User: The target is a SpoVG family protein from Clostridia.

Target sequence: MNVGVKNLNLTNDPSNFTKAIGTICIEDVFHIEGVTVKRSKDDNIYVQLPQRAYIDKETQEKKYKDVCYPTNKELREQITKVVLESYYEKVKDREDLQEEAQKKTSKSVKSKSKKEEIIEEQEDEEVL

Starting nanobody, numbered sequentially along the chain: EVQLVESGGGLVQAGGSLRLSCVASGITLRRAVMAWYRQPPGNERDWVATILRRYTSYADSVKGRFTVSRDNAKNTLYLQMNSLEPEDTATYYCWDRDNKIWGQGTLVTVSS

The predicted pose of the binder on its target:
Amino acid sequence: MNVGVKNLNLTNDPSNFTKAIGTICIEDVFHIEGVTVKRSKDDNIYVQLPQRAYIDKETQEKKYKDVCYPTNKELREQITKVVLESYYEKVKDREDLQEEAQKKTSKSVKSKSKKEEIIEEQEDEEVL
Amino acid sequence: EVQLVESGGGLVQAGGSLRLSCVASGITLRRAVMAWYRQPPGNERDWVATILRRYTSYADSVKGRFTVSRDNAKNTLYLQMNSLEPEDTATYYCWDRDNKIWGQGTLVTVSS
């Protein structure tokens, strides 16, 4: 069964346990919106399918139930794999852009002080 | 040239533990998206775990038993495997997502 990511949008708030929200497609023709990427307290990153709220008749507390879910292990793991691949790619791209921006700022400062000297090894440096 | 070399595989009894290593050269692991995959005999490669910085993700079949980590000073990726089961028998590969490079693999055999 073919599973793709239609879109995945990263959240910006580090305190938010929801790290991304997006839409997957099944067989290129069926969309599932509200798929989320979440972080556990132990910094494990996992995928959650869309849920609906309901009231538990016994406790009268608000609870959640999956709207849809895979019925076999292979599809469940494929959905998880595909969504997490997209998530990690987007996180890496955001970090690379931030690193490049930080490096350009540092390189500009160094260039002003070293404008008359050319250093051949102009590799990307990691800026903390 | 990017190169990944796995080690630490072997024969272990069910319930046992192993730690796999993947030594990287030609890249710095600190910001890399690294993963472990495994290929059971006669099957396709299955995703096991992914790590980026402090964040980790696991396939459901290994969650709670396996831990991926890395040592940036040694440029080495690890997979700690606990409570091993015969179904964990496979060749284990490390994977560098950015460069799309596989290691050669290390065989893990779990006997019942």

Reply: All structures and binding effects here are predictions from modelled interfaces, not measurements.

User: How would you tag the Y58L variant's predicted binding: better, worse or tie?

Reply: Better, so Y58L is carried forward. In the binder's CDR2, Y58 only grazes target N44, and leucine makes no lasting contact. Elsewhere, binder R53 picks up target V127, but these small shifts do not clearly explain the gain.

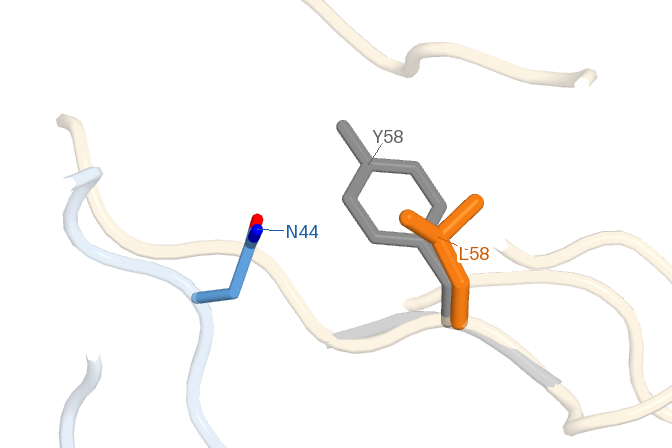
Y58L beside target N44, with the old side chain in gray, the new one in orange and target residues in blue. In every panel, a dashed line is a polar contact in that particular model; the text counts only contacts that most of the models share.

User: Is the S57Y variant predicted to bind more strongly?

Reply: No, far more weakly. In CDR2, S57 hydrogen-bonds to the backbone of target I45 and to target Y88, which it also rests against. Tyrosine leaves no reliable model of the complex, perhaps because its ring cannot fit between the target's strand and helix.

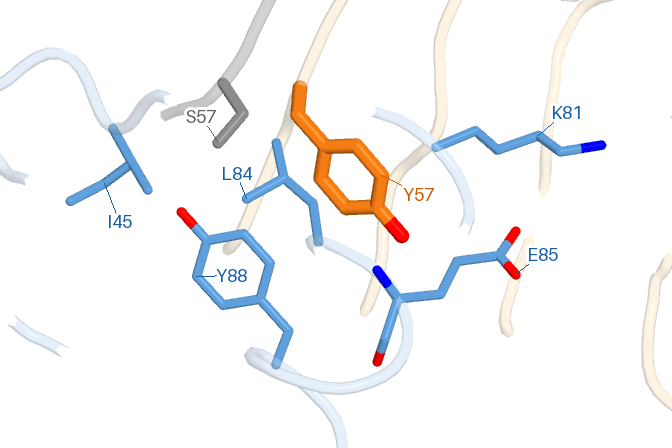
S57Y with target I45, L84 and Y88.

User: Where does the L52V variant stand against the baseline?

Reply: Far behind in predicted binding. L52, also in CDR2, makes hydrophobic contact with target Y88, V91 and V127. With valine, the binder cannot be placed with confidence. The shorter side chain may fall short of that surface.

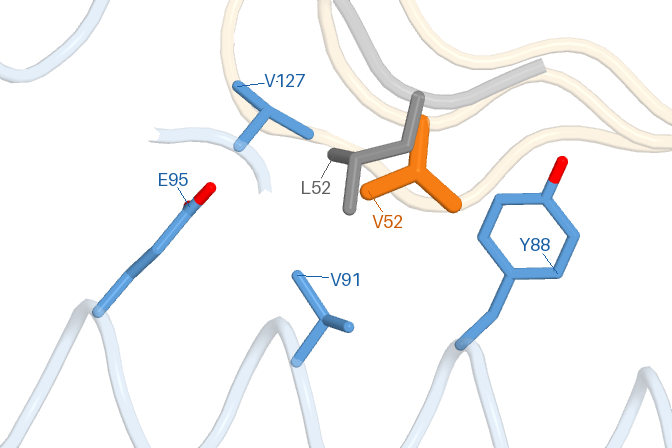
L52V overlaid on the earlier design's pose, with target Y88, V91 and V127.

User: Better, worse or tie for R31I?

Reply: Predicted to be far worse. In CDR1, R31 forms salt bridges with target E99 and E123. Isoleucine has no charge to offer these glutamates, which probably explains why no dependable binding mode emerges.

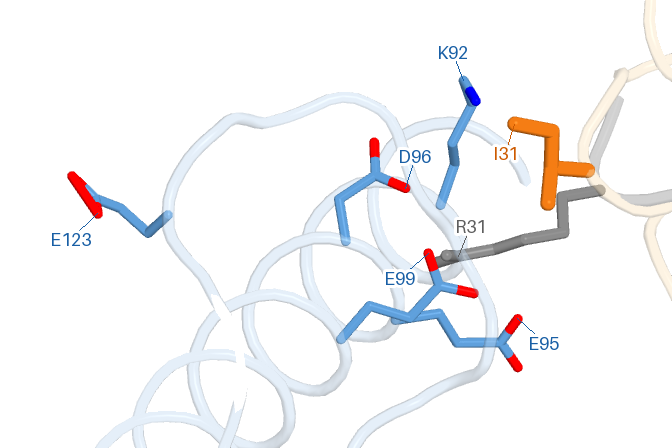
R31I with target E95, E99 and E123.

User: Is Y55H expected to strengthen binding?

Reply: No, it is expected to weaken it. The Y55 ring in CDR2 lies against target R39, D43, I45, V127 and L128. Histidine keeps D43, I45 and L128 but loses R39 and V127, suggesting that a smaller, more polar ring covers this patch less well.

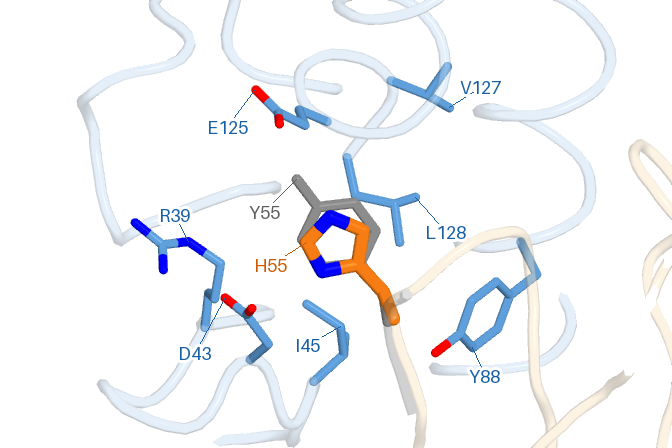
Y55H with target R39, D43, I45, V127 and L128.

User: How does the S57V variant compare with the baseline?

Reply: It falls far behind, with no trustworthy predicted complex. Valine is much smaller than tyrosine, but it is branched and lacks the hydroxyl that serine uses to bond to target I45 and Y88.

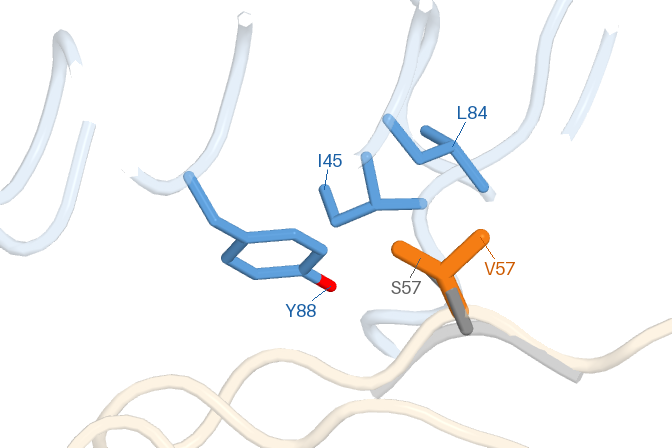
S57V overlaid on the earlier design's pose, with target I45, L84 and Y88.

User: Which tag fits the T50L variant?

Reply: Worse, by prediction. T50 in CDR2 touches target Y88. Leucine keeps that contact and reaches target L84 and E85, while binder R53 loses target V127. The extra bulk may nudge the binder out of its preferred position.

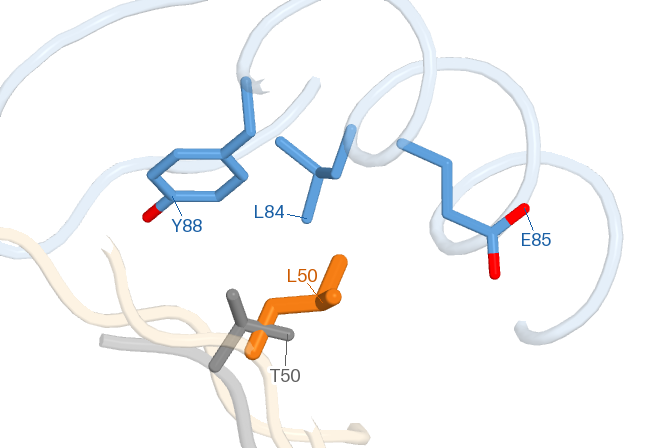
T50L with target L84, E85 and Y88.

User: Does the S57T variant bind more strongly in the models?

Reply: No, it is predicted to bind far more weakly and has no reliable placement. Threonine keeps a hydroxyl, so that group alone is not enough. Its added methyl probably crowds the space where serine meets target I45 and Y88.

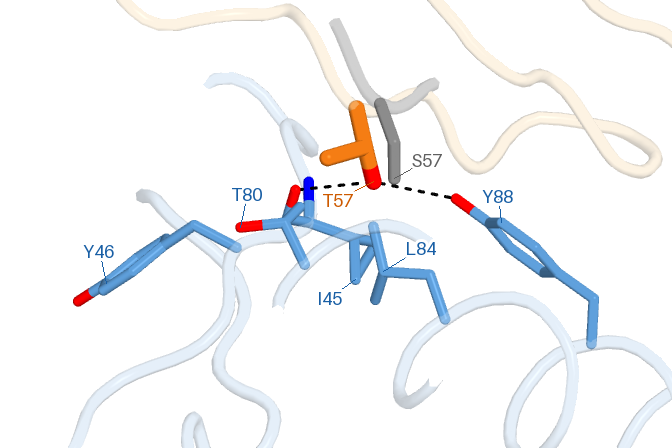
S57T with target I45, L84 and Y88.

User: Where does R53K stand relative to the baseline?

Reply: Far ahead in predicted binding, and it joins Y58L in the baseline. In CDR2, R53 forms salt bridges with target E95, E123 and D124 and leans against E123 and V127. Lysine keeps only the bridge to E95. Pairing with the helix may suit the binder better than also engaging the target's acidic tail, though the contacts alone do not explain so large a gain.

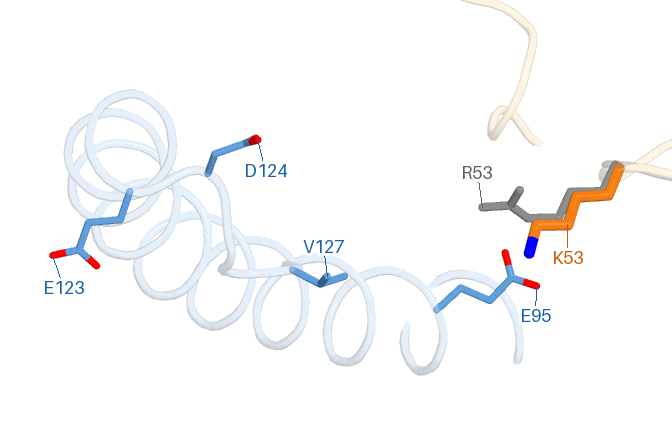
R53K with target E95, E123, D124 and V127.

User: Is S57N better, worse or a tie?

Reply: Far worse, with no credible modelled complex. Asparagine can form hydrogen bonds, but its larger amide probably cannot reproduce serine's short links to target I45 and Y88.

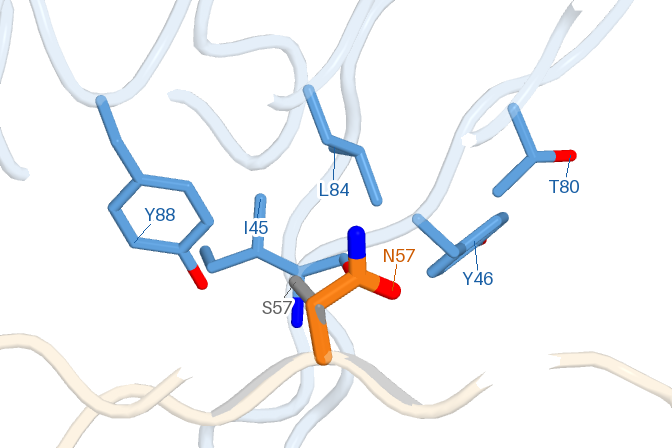
S57N overlaid on the earlier design's pose, with target I45, L84 and Y88.

User: Is the L52Y variant predicted to bind more tightly?

Reply: Yes, and L52Y is added to the baseline. Leucine touches target Y88 and V91. Tyrosine keeps both, extends to target K92 and E95, and hydrogen-bonds to E95. Binder R31 also gains a backbone hydrogen bond with target K92. A long ring with a polar tip seems to suit this helix face, where hydrophobic residues border charged ones.

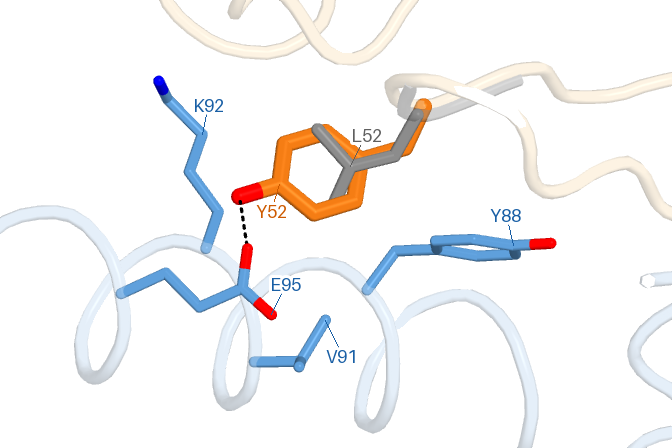
L52Y with target Y88, V91, K92 and E95.

User: How does V33A fare against the baseline?

Reply: It is predicted to land far behind. V33 in CDR1 nestles against target Y88 and K92, whereas alanine holds no consistent contact. Trimming the side chain likely leaves a gap over the helix.

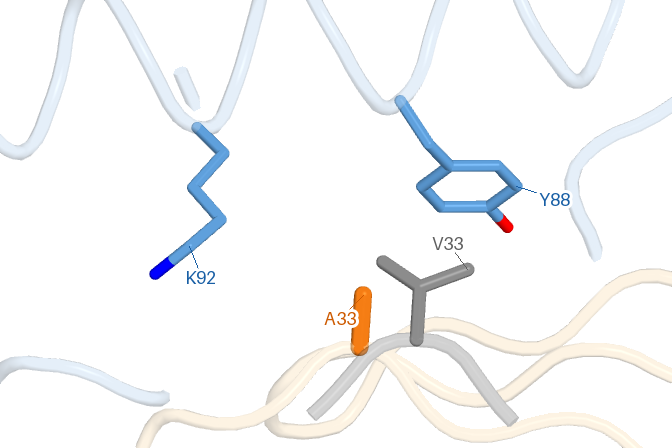
V33A with target Y88 and K92.

User: What tag does the R31K variant get?

Reply: A predicted tie, so the baseline keeps R31. Lysine preserves the backbone hydrogen bond with target K92 and the salt bridge with target E99, and also rests against E99. Together with R31I, this suggests that positive charge matters more here than which residue supplies it.

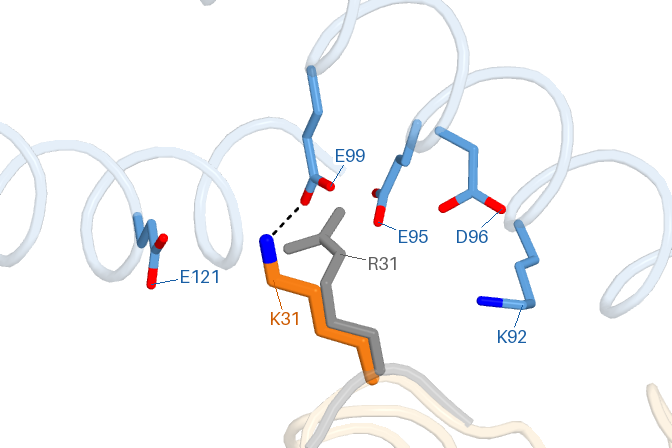
R31K with target K92 and E99.

User: Should the Y52V variant bind more strongly?

Reply: No, the prediction is far weaker, and the binding mode becomes uncertain. The mutation removes the ring that spans target Y88, V91, K92 and E95, along with its hydrogen bond to E95. As with L52V, valine appears too short.

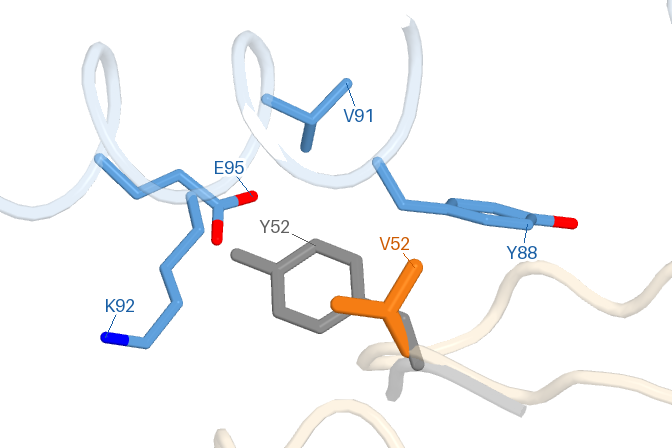
Y52V with target Y88, V91, K92 and E95.

User: Where does T50L stand when made on the current baseline?

Reply: Behind, the models say. Like threonine, leucine touches target Y88, but the surroundings shift. Binder R31 gains a salt bridge with target E95, binder Y55 reaches target L128, and binder A59 meets target E77. Meanwhile, binder W47 loses target L84, binder Y52 loses target V91, and binder S57 loses its hydrogen bond to target Y88. The added bulk seems to trade central contacts for peripheral ones.

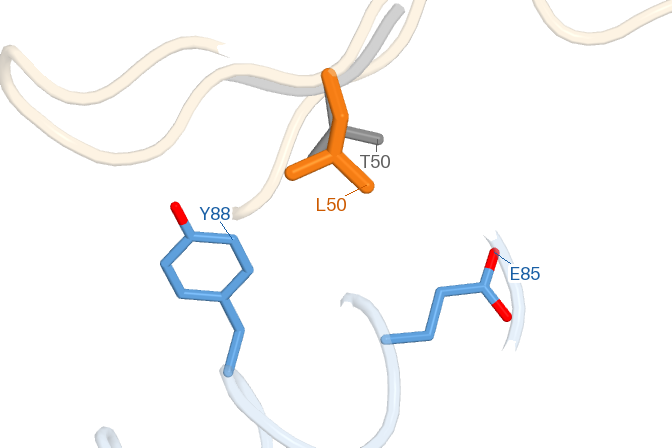
T50L with target E85 and Y88.

User: Better, worse or tie for the S57L variant?

Reply: Far worse in prediction, without a dependable placement. Leucine adds bulk and cannot supply serine's side-chain hydrogen bonds to target I45 and Y88. Every replacement tried here is larger than serine, which points to a tight polar niche.

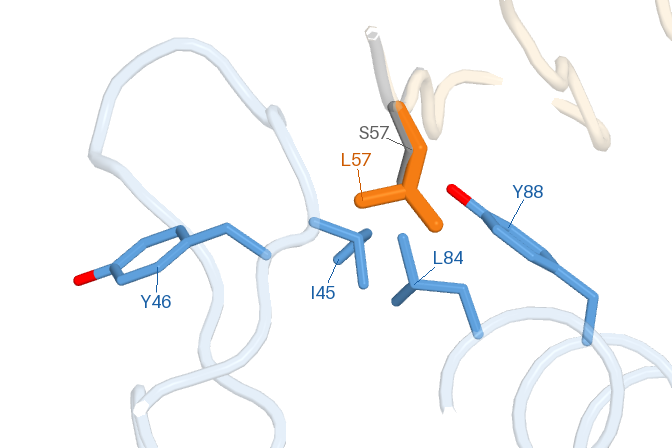
S57L overlaid on the earlier design's pose, with target I45, L84 and Y88.

User: Is Y55V predicted to improve binding?

Reply: No, it is predicted to weaken it greatly, and the complex cannot be modelled reliably. Valine removes the flat ring lying against target R39, D43 and I45. Histidine's milder penalty, on an earlier baseline, suggests that this patch prefers a broad aromatic surface.

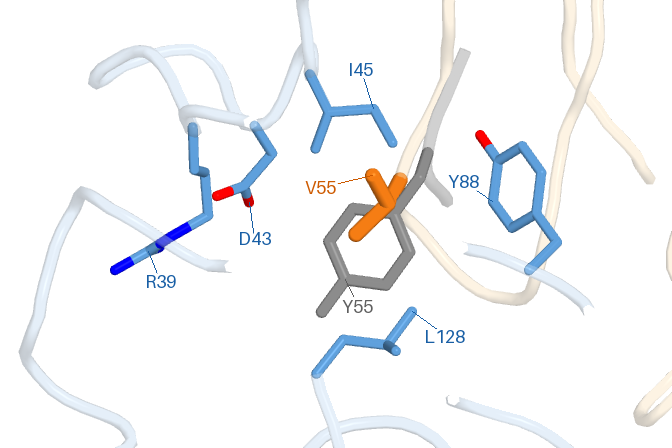
Y55V with target R39, D43 and I45.

User: Which design comes out best overall?

Reply: L52Y+R53K+Y58L, which has a confidently modelled interface and is predicted to bind far better than the starting nanobody.

Its sequence: EVQLVESGGGLVQAGGSLRLSCVASGITLRRAVMAWYRQPPGNERDWVATIYKRYTSLADSVKGRFTVSRDNAKNTLYLQMNSLEPEDTATYYCWDRDNKIWGQGTLVTVSS

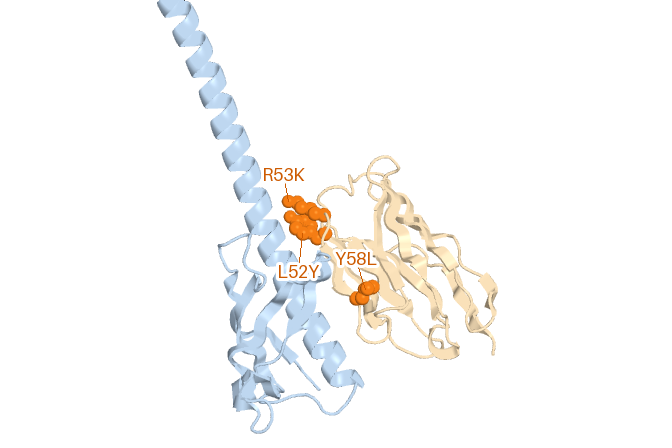
The final complex, with the target in pale blue, the binder in pale orange and the side chains changed by L52Y+R53K+Y58L as orange spheres.

User: What does this target want from a binder?

Reply: The predictions favor a close fit around target Y88, with serine at binder position 57, a compact threonine at 50, valine at 33 and a long aromatic side chain such as tyrosine at 52. They also favor tyrosine at 55, against the target's R39, D43 and I45. For the acidic residues on the helix, they prefer arginine or lysine at 31, facing target E99, and lysine at 53, facing target E95. Leucine is preferred to tyrosine at 58, for no clear structural reason.

Other modelled contacts are never tested by mutation. Binder framework residue W47 covers target T80, K81 and L84, and binder T56 pairs with the backbone of target D43 and I45. Binder R54, R97 and D98 form salt bridges with target D43, E89 and K92, respectively.

The predictions argue against enlarging binder positions 50 or 57, shrinking 33, 52 or 55, or removing the charge at 31. They also do not reward extra contacts for their own sake, as T50L and R53K show.